The target is a transglutaminase-like domain-containing protein from Bacteria candidate phyla.

Target sequence: MNKQIKKYLKSGQQTEITPKIIEIASTFKNEGLELIFEMLQWVQKNIKDTDSVEFKKKFFRKRTADEIIKSKVTTGCTDYALVFIAFARVRKIPTVYVEAIRRKWLDIGDEKYIEGHIFAECFIDSKWYIVNPEEGAIQIAYHQFVIFDKGLDSWNIGIKKFNDLKNKFLKFKEEYRKKKS

Starting minibinder sequence: MSKKKRRQRRFLIRLLLHLLNRLRQAIEKRKNSPNMSPEDREDAEEEIRELIEEIKELIEMIKKI

A model of the two together, with the target as the first chain:
């Protein structure tokens, strides 16, 4: 396994591996693709959305995978992904945190309404698979999303609050539009 | 067919079954939401088209093994 792939076995600060994470990940019985589905199923069953706008605003990109697991509440696509990624890395699957931007937003979207999504990529049997933890799905293409950045977690790519996301996305949009023109 | 290729084929078939189930769910979601806005309906139809293209691509991958 080469160095570029091995780095995605390491935890970031937001995906720090804890005794609780190890405990849960040790309960999964499958390998390979079936292990991916088992972990997705656990996340879907055990981590739930909230209707609290205040909670979502307060905790946007603020929590570690451990904190999300203990609360059992997600603020959105990032939180599903952080938990999934932490489990996958404990299970020795090189796993990438992928920040993506909706193509339509890059082309014509309102700067007040950011349109992005978080995926993961898992390295299994010498191939990368795109995983959508929020949807509990595996994909073979990004479709209507453009990859903004890849790393260990949101904090690793420099996004710790909404303004970080907004500023980075607007800069990327400027560059994207220059290349298209 | 080698042992590695048989495992790879089973892996891709499992993924194909996953995508087929996602397509079924997407079609049912569109059917069960008659009051969907025109924009939401177009998004739902785009999802269905994308799943169909993924399935076609995956079938070609399986055939090449």
């Amino acid at each position: 396994m080469n160095k570029q792939i091995k780095k995605y076995l390491k935890s970031g600060q937001q995906t720090e591996i804890t005794p609780k994470i190890i405990e849960i990940a040790s309960t999964f019985k499958n390998e390979g693709l079936e292990l991916i589905f088992e972990m997705l199923q656990w996340v879907q069953k055990n981590i739930k959305d909230t209707d609290s706008v205040e909670f979502k605003k307060k905790f946007f990109r603020k929590r570690t995978a451990d904190e999300i697991i203990k609360s059992k509440v997600t603020t959105g696509c990032t939180d599903y992904a952080l938990v999934f990624i932490a489990f996958a890395r404990v299970r020795k699957i090189p796993t990438v945190y992928v920040e993506a931007i909706r193509r339509k937003w890059l082309d014509i979207g309102d700067e007040k309404y950011i349109e992005g999504h978080i995926f993961a990529e898992c390295f299994i049997d010498s191939k990368w698979y795109i995983v959508n933890p929020e949807e509990g799905a595996i994909q073979i293409a990004y479709h209507q999303f453009v990859i903004f950045d890849k790393g260990l977690d949101s904090w690793n790519i420099g996004i710790k609050k909404f303004n970080d996301l907004k500023n980075k996305f607007l800069k990327f949009k400027e560059e994207y539009r220059k290349k298209k023109s | 067919m080698s042992k590695k290729k048989r495992r790879q084929r089973r892996f891709l078939i499992r993924l194909l079954l996953h995508l087929l189930n996602r397509l079924r769910q997407a079609i049912e979601k569109r059917k069960n939401s008659p009051n969907m806005s025109p924009e939401d309906r177009e998004d739902a139809e785009e999802e269905i088209r994308e799943l169909i293209e993924e399935i076609k691509e995956l079938i070609e991958m399986i055939k090449k093994i």

All structures and outcomes here are computed predictions, untested by experiment.

Round 1. I52→K with E54→Q is worth a look, because it leaves predicted binding about where it is. Binder position 52 has no steady target contact either way. E54, on the binder's second helix, hydrogen-bonds to target H143 and the backbone of I140 and A141. Q54 keeps the I140 bond and packs against I140 and H143, which appears sufficient. The starting sequence remains the working design.

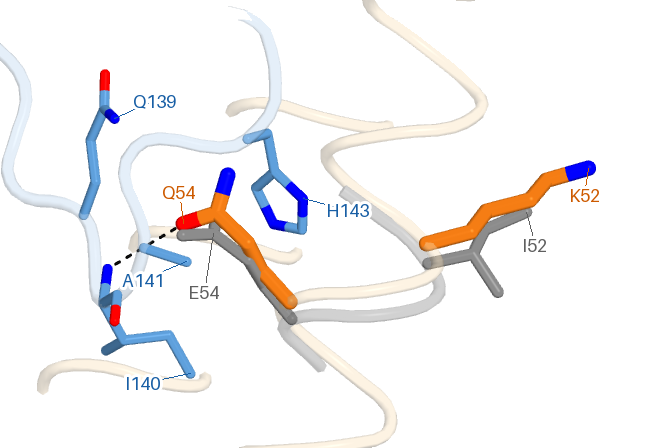
E54→Q and I52→K with target Q139, I140, A141 and H143; old side chains are gray, new ones orange and target residues blue. Each close-up shows one of several predicted models, with close polar atoms joined by dashes; the discussion ignores those that don't recur across predictions.

Round 2. For E46→T with E54→R, predicted affinity is far lower than the working design's. Binder E46 only grazes target Q144, whereas E54 is hydrogen-bonded to the target's I140 loop. The variant has no reliable placement, so I can only infer that the long, positive arginine fits that loop poorly.

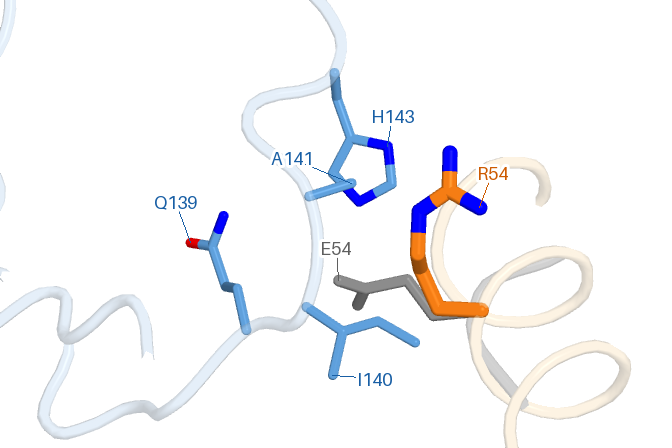
E54→R, overlaid on the earlier pose, with target Q139, I140, A141 and H143.

Round 3. The way I see it, R14→D with E54→S is a large loss for predicted binding. R14, on the binder's first helix, forms a salt bridge with target E34, which aspartate would likely repel. Serine is probably too short to replace E54's hydrogen bonds. No dependable pose emerges, and either swap could be responsible.

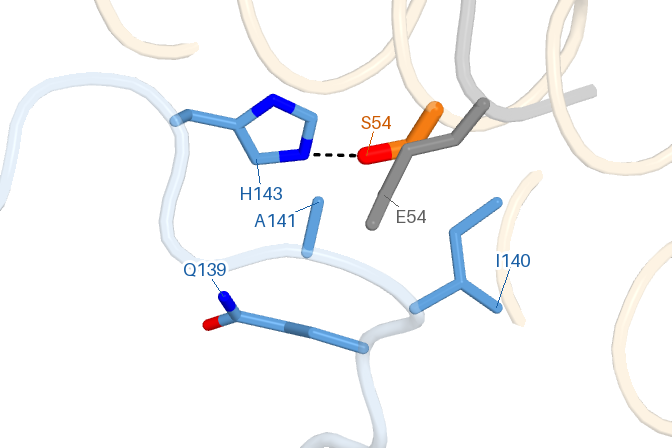
E54→S with target Q139, I140, A141 and H143.

Round 4. If L15→V and E46→L are made, binding is likely to be far poorer. Binder L15 rests against target Y129 and I138, while the shorter valine only brushes F37 and I138. Binder H18 also loses its hold on I138, and R14 its packing against target E34. New contacts, including binder L46 against target Q144, do not compensate. I suspect leucine's reach helps seat the first helix.

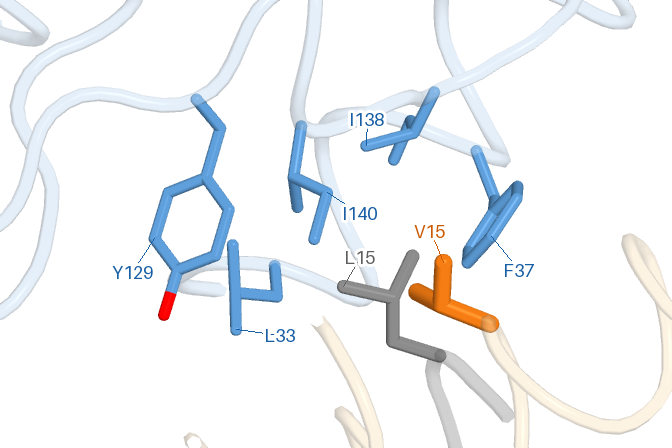
L15→V with target L33, F37, Y129, I138 and I140.

Round 5. E50→Q with E54→A deserves a note, because it severely impairs predicted binding. Both binder glutamates lie against target H143, and the variant cannot be placed with confidence. Alanine has no side-chain hydrogen bonds to offer, making position 54 the likelier cause.

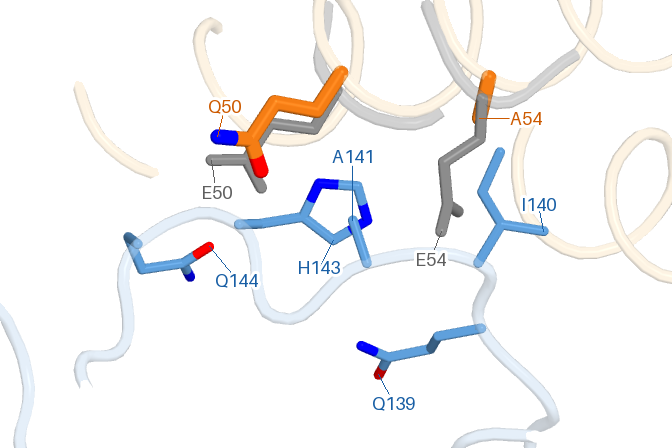
E54→A and E50→Q with target Q139, I140, A141, H143 and Q144.

Round 6. For K5→Q with I59→K, computed affinity is similar to the working design's. Neither binder position touches the target steadily, before or after, which fits the result. The working design stays unchanged.

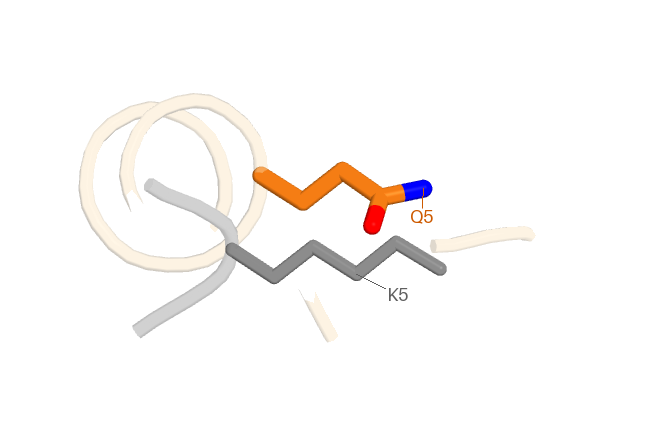
K5→Q, with no target residue near enough to draw.

Round 7. As I read it, R7→A with R14→Q is a loss for predicted binding. Alanine gives up binder R7's faint contact with target D125. Q14 still lies against target E34 and F37, but loses the L33 contact and the E34 salt bridge. The missing positive charge is a plausible cause.

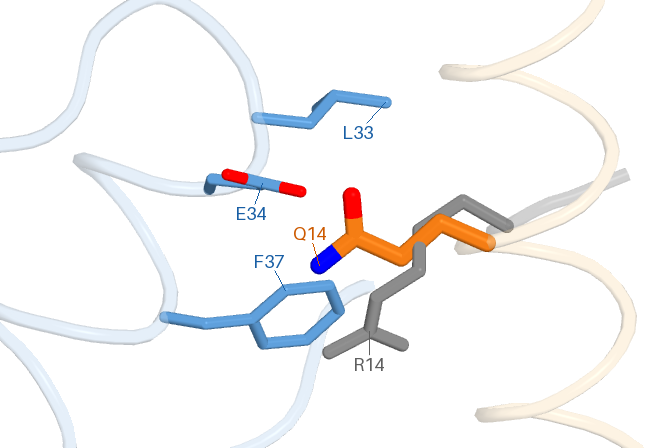
R14→Q with target L33, E34 and F37.

Round 8. If D43→L and E54→K are made, binding is expected to be much poorer. Binder D43 only skims target K104, and the variant has no trustworthy pose. Lysine, like arginine, cannot accept hydrogen bonds through its side chain, something the target loop may need from position 54.

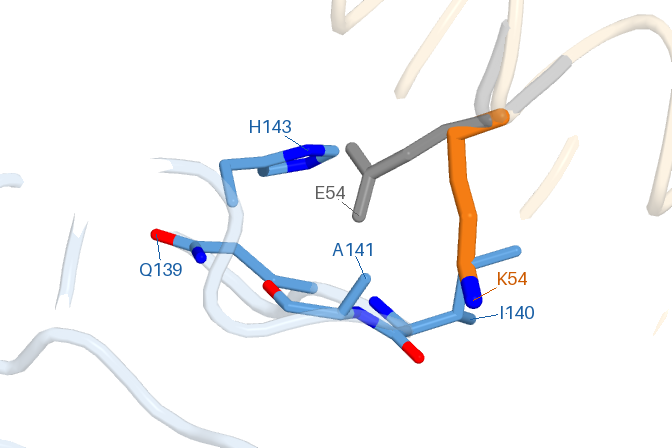
E54→K, overlaid on the earlier pose, with target Q139, I140, A141 and H143.

Round 9. R22→K with E50→K merits a look, because it impairs modelled binding. Binder K22 keeps the packing against target A137 and adds a hydrogen bond to the E135 backbone. Binder K50 stays against target H143 and gains a hydrogen bond to Q144. These contacts do not explain the decline.

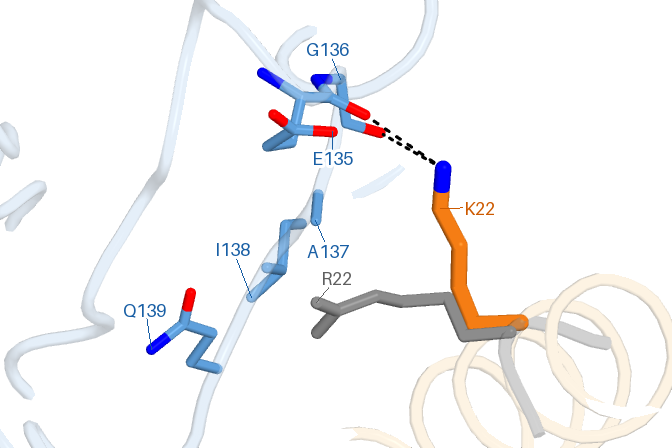
R22→K with target E135, G136, A137, I138 and Q139.

Round 10. For L15→Q with L58→F, predicted affinity falls far below the working design's. There is no credible pose to inspect. Glutamine puts a polar group where binder L15 meets the hydrophobic surface of target Y129 and I138, and phenylalanine may crowd target I140, which L58 touches lightly. Either could contribute.

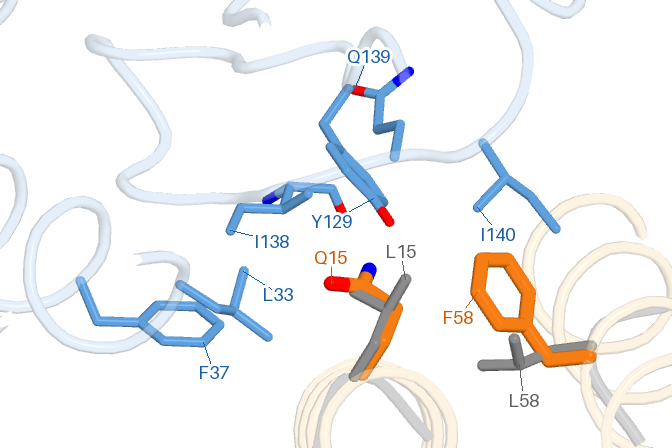
L15→Q and L58→F, overlaid on the earlier pose, with target L33, F37, Y129, I138, Q139 and I140.

Round 11. The way I see it, K4→L with E50→D is a gain for predicted binding. Binder L4 packs against target D125, where lysine had no steady contact. Binder D50 keeps target H143 and adds a hydrogen bond to Q144. Binder R7 and Q8 also engage D125, and D43 forms a salt bridge with target R102. Both helices gain contacts, so I cannot credit one swap. Both enter the working design.

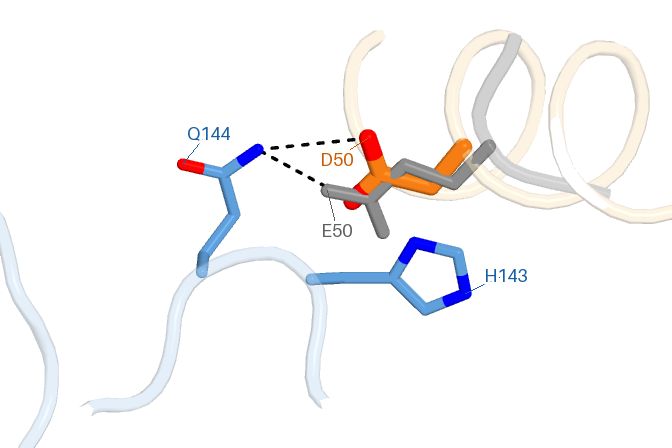
E50→D with target H143 and Q144.

Round 12. If R14→E and R22→I are made, binding is predicted to be far poorer. Binder R14 pairs with target E34, and R22 rests on target A137; the variant finds no reliable placement. As in round 3, an acid facing E34 probably turns attraction into repulsion, though isoleucine may add to the cost.

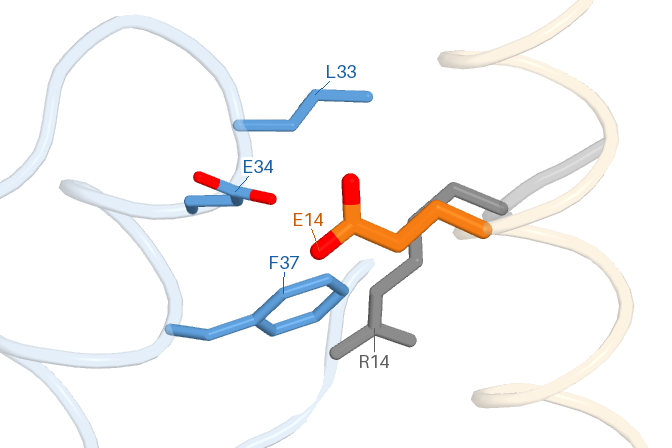
R14→E with target L33, E34 and F37.

Round 13. E54→L with M61→W is worth noting, because it sharply weakens predicted binding. Leucine is close to glutamate in size but cannot make its hydrogen bonds to target I140 and H143. Tryptophan adds bulk where binder M61 grazes target K127 and I140. The variant's pose is uncertain, so both explanations are tentative.

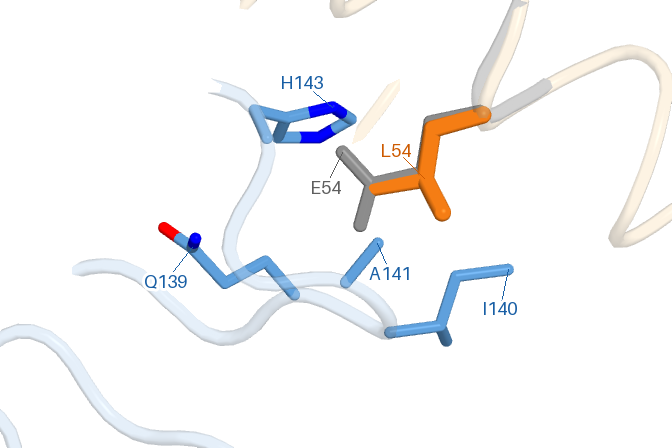
E54→L, overlaid on the earlier pose, with target Q139, I140, A141 and H143.

Round 14. For F11→Q with E54→Q, computed affinity is higher than the working design's. Binder F11 packs against target G32, L33, I124 and D125. Q11 retains the L33 packing and hydrogen-bonds to the L33 backbone and to D125, suggesting that this site suits a polar side chain. Binder Q54 bonds to the backbone of target I140 and A141 but lets go of Q139 and H143. Round 1 hints that Q54 matters less, although neither swap is isolated. Both are carried forward.

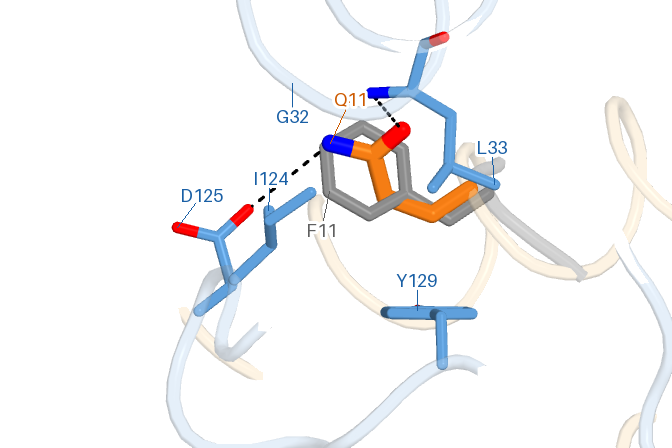
F11→Q with target G32, L33, I124, D125 and Y129.

Round 15. To my eye, H18→V with M61→F is a large loss for modelled binding. Binder H18 lies against target F37, A137 and I138 and hydrogen-bonds to the I138 backbone. The smaller, nonpolar valine barely reaches F37. Binder F61 meets target K127, while the first helix loses several contacts with target D125 and picks up E31. It may shift without histidine to anchor it.

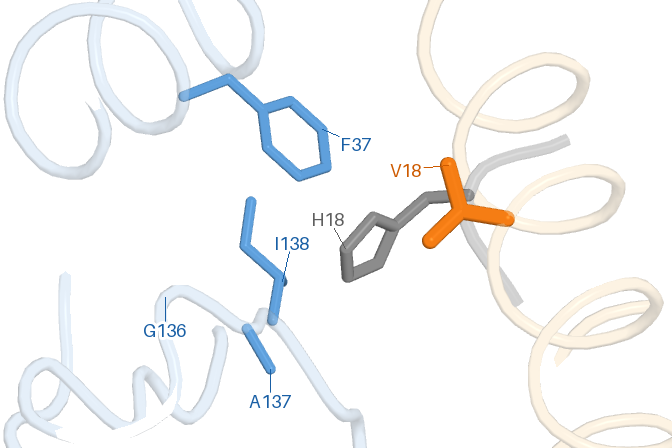
H18→V with target F37, G136, A137 and I138.

Round 16. If E46→Q and L58→V are made, binding is expected to be better. Binder Q46 packs against target Q144 and V58 against target I140, as their predecessors do. Elsewhere, binder Q8 gains packing with target D125, D50 regains its hydrogen bond to Q144, and L15 loses contact with I140. A small resettling may be responsible, but the contacts give no clear cause. Both swaps join the working design.

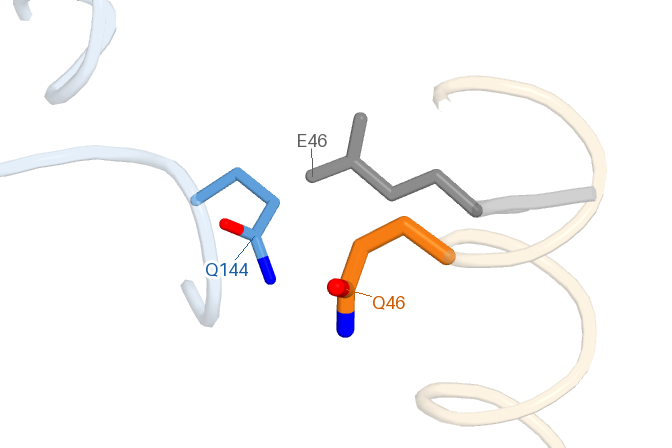
E46→Q with target Q144.

The best design overall carries K4→L, F11→Q, E46→Q, E50→D, E54→Q and L58→V. It is predicted to bind far better than the start, with a confidently modelled interface.

Final sequence: MSKLKRRQRRQLIRLLLHLLNRLRQAIEKRKNSPNMSPEDREDAEQEIRDLIEQIKEVIEMIKKI

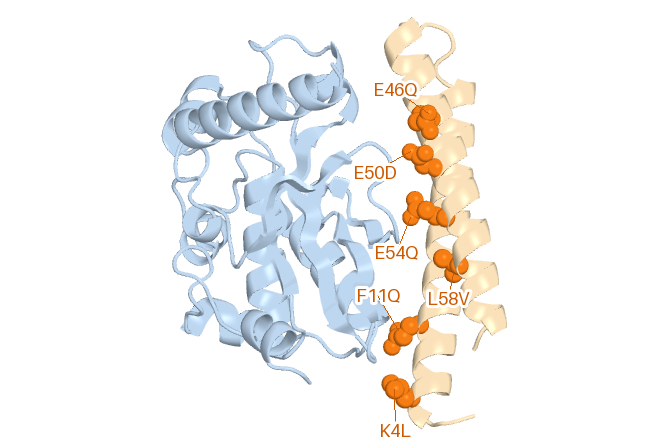
The whole final complex, with the target in pale blue, the binder in pale orange and side chains that differ from the start as orange spheres.

On the binder's first helix, the predictions favor a positive R14 opposite target E34, a hydrophobic L15 long enough to reach target Y129 and I138, and H18 to pack against target F37 and bond to the I138 backbone. Binder L4, R7, Q8 and a polar Q11 gather around target D125, while binder R22 pairs with target E135.

On the second helix, they favor glutamate or glutamine at 54, with the reach to accept a hydrogen bond from the target's I140 backbone. Around it, binder Q46 and D50 meet the target's H143–Q144 stretch, and binder E57 and V58 cover I140. Binder E39 adds a salt bridge to target K104. Binder positions 5, 52 and 59 make no steady contact and appear tolerant.

Since every swap comes paired with another, the cautions are inferences. The predictions argue against removing or reversing the charge at binder position 14, a shorter or polar residue at 15, valine at 18, and short, purely hydrophobic or positive side chains at 54.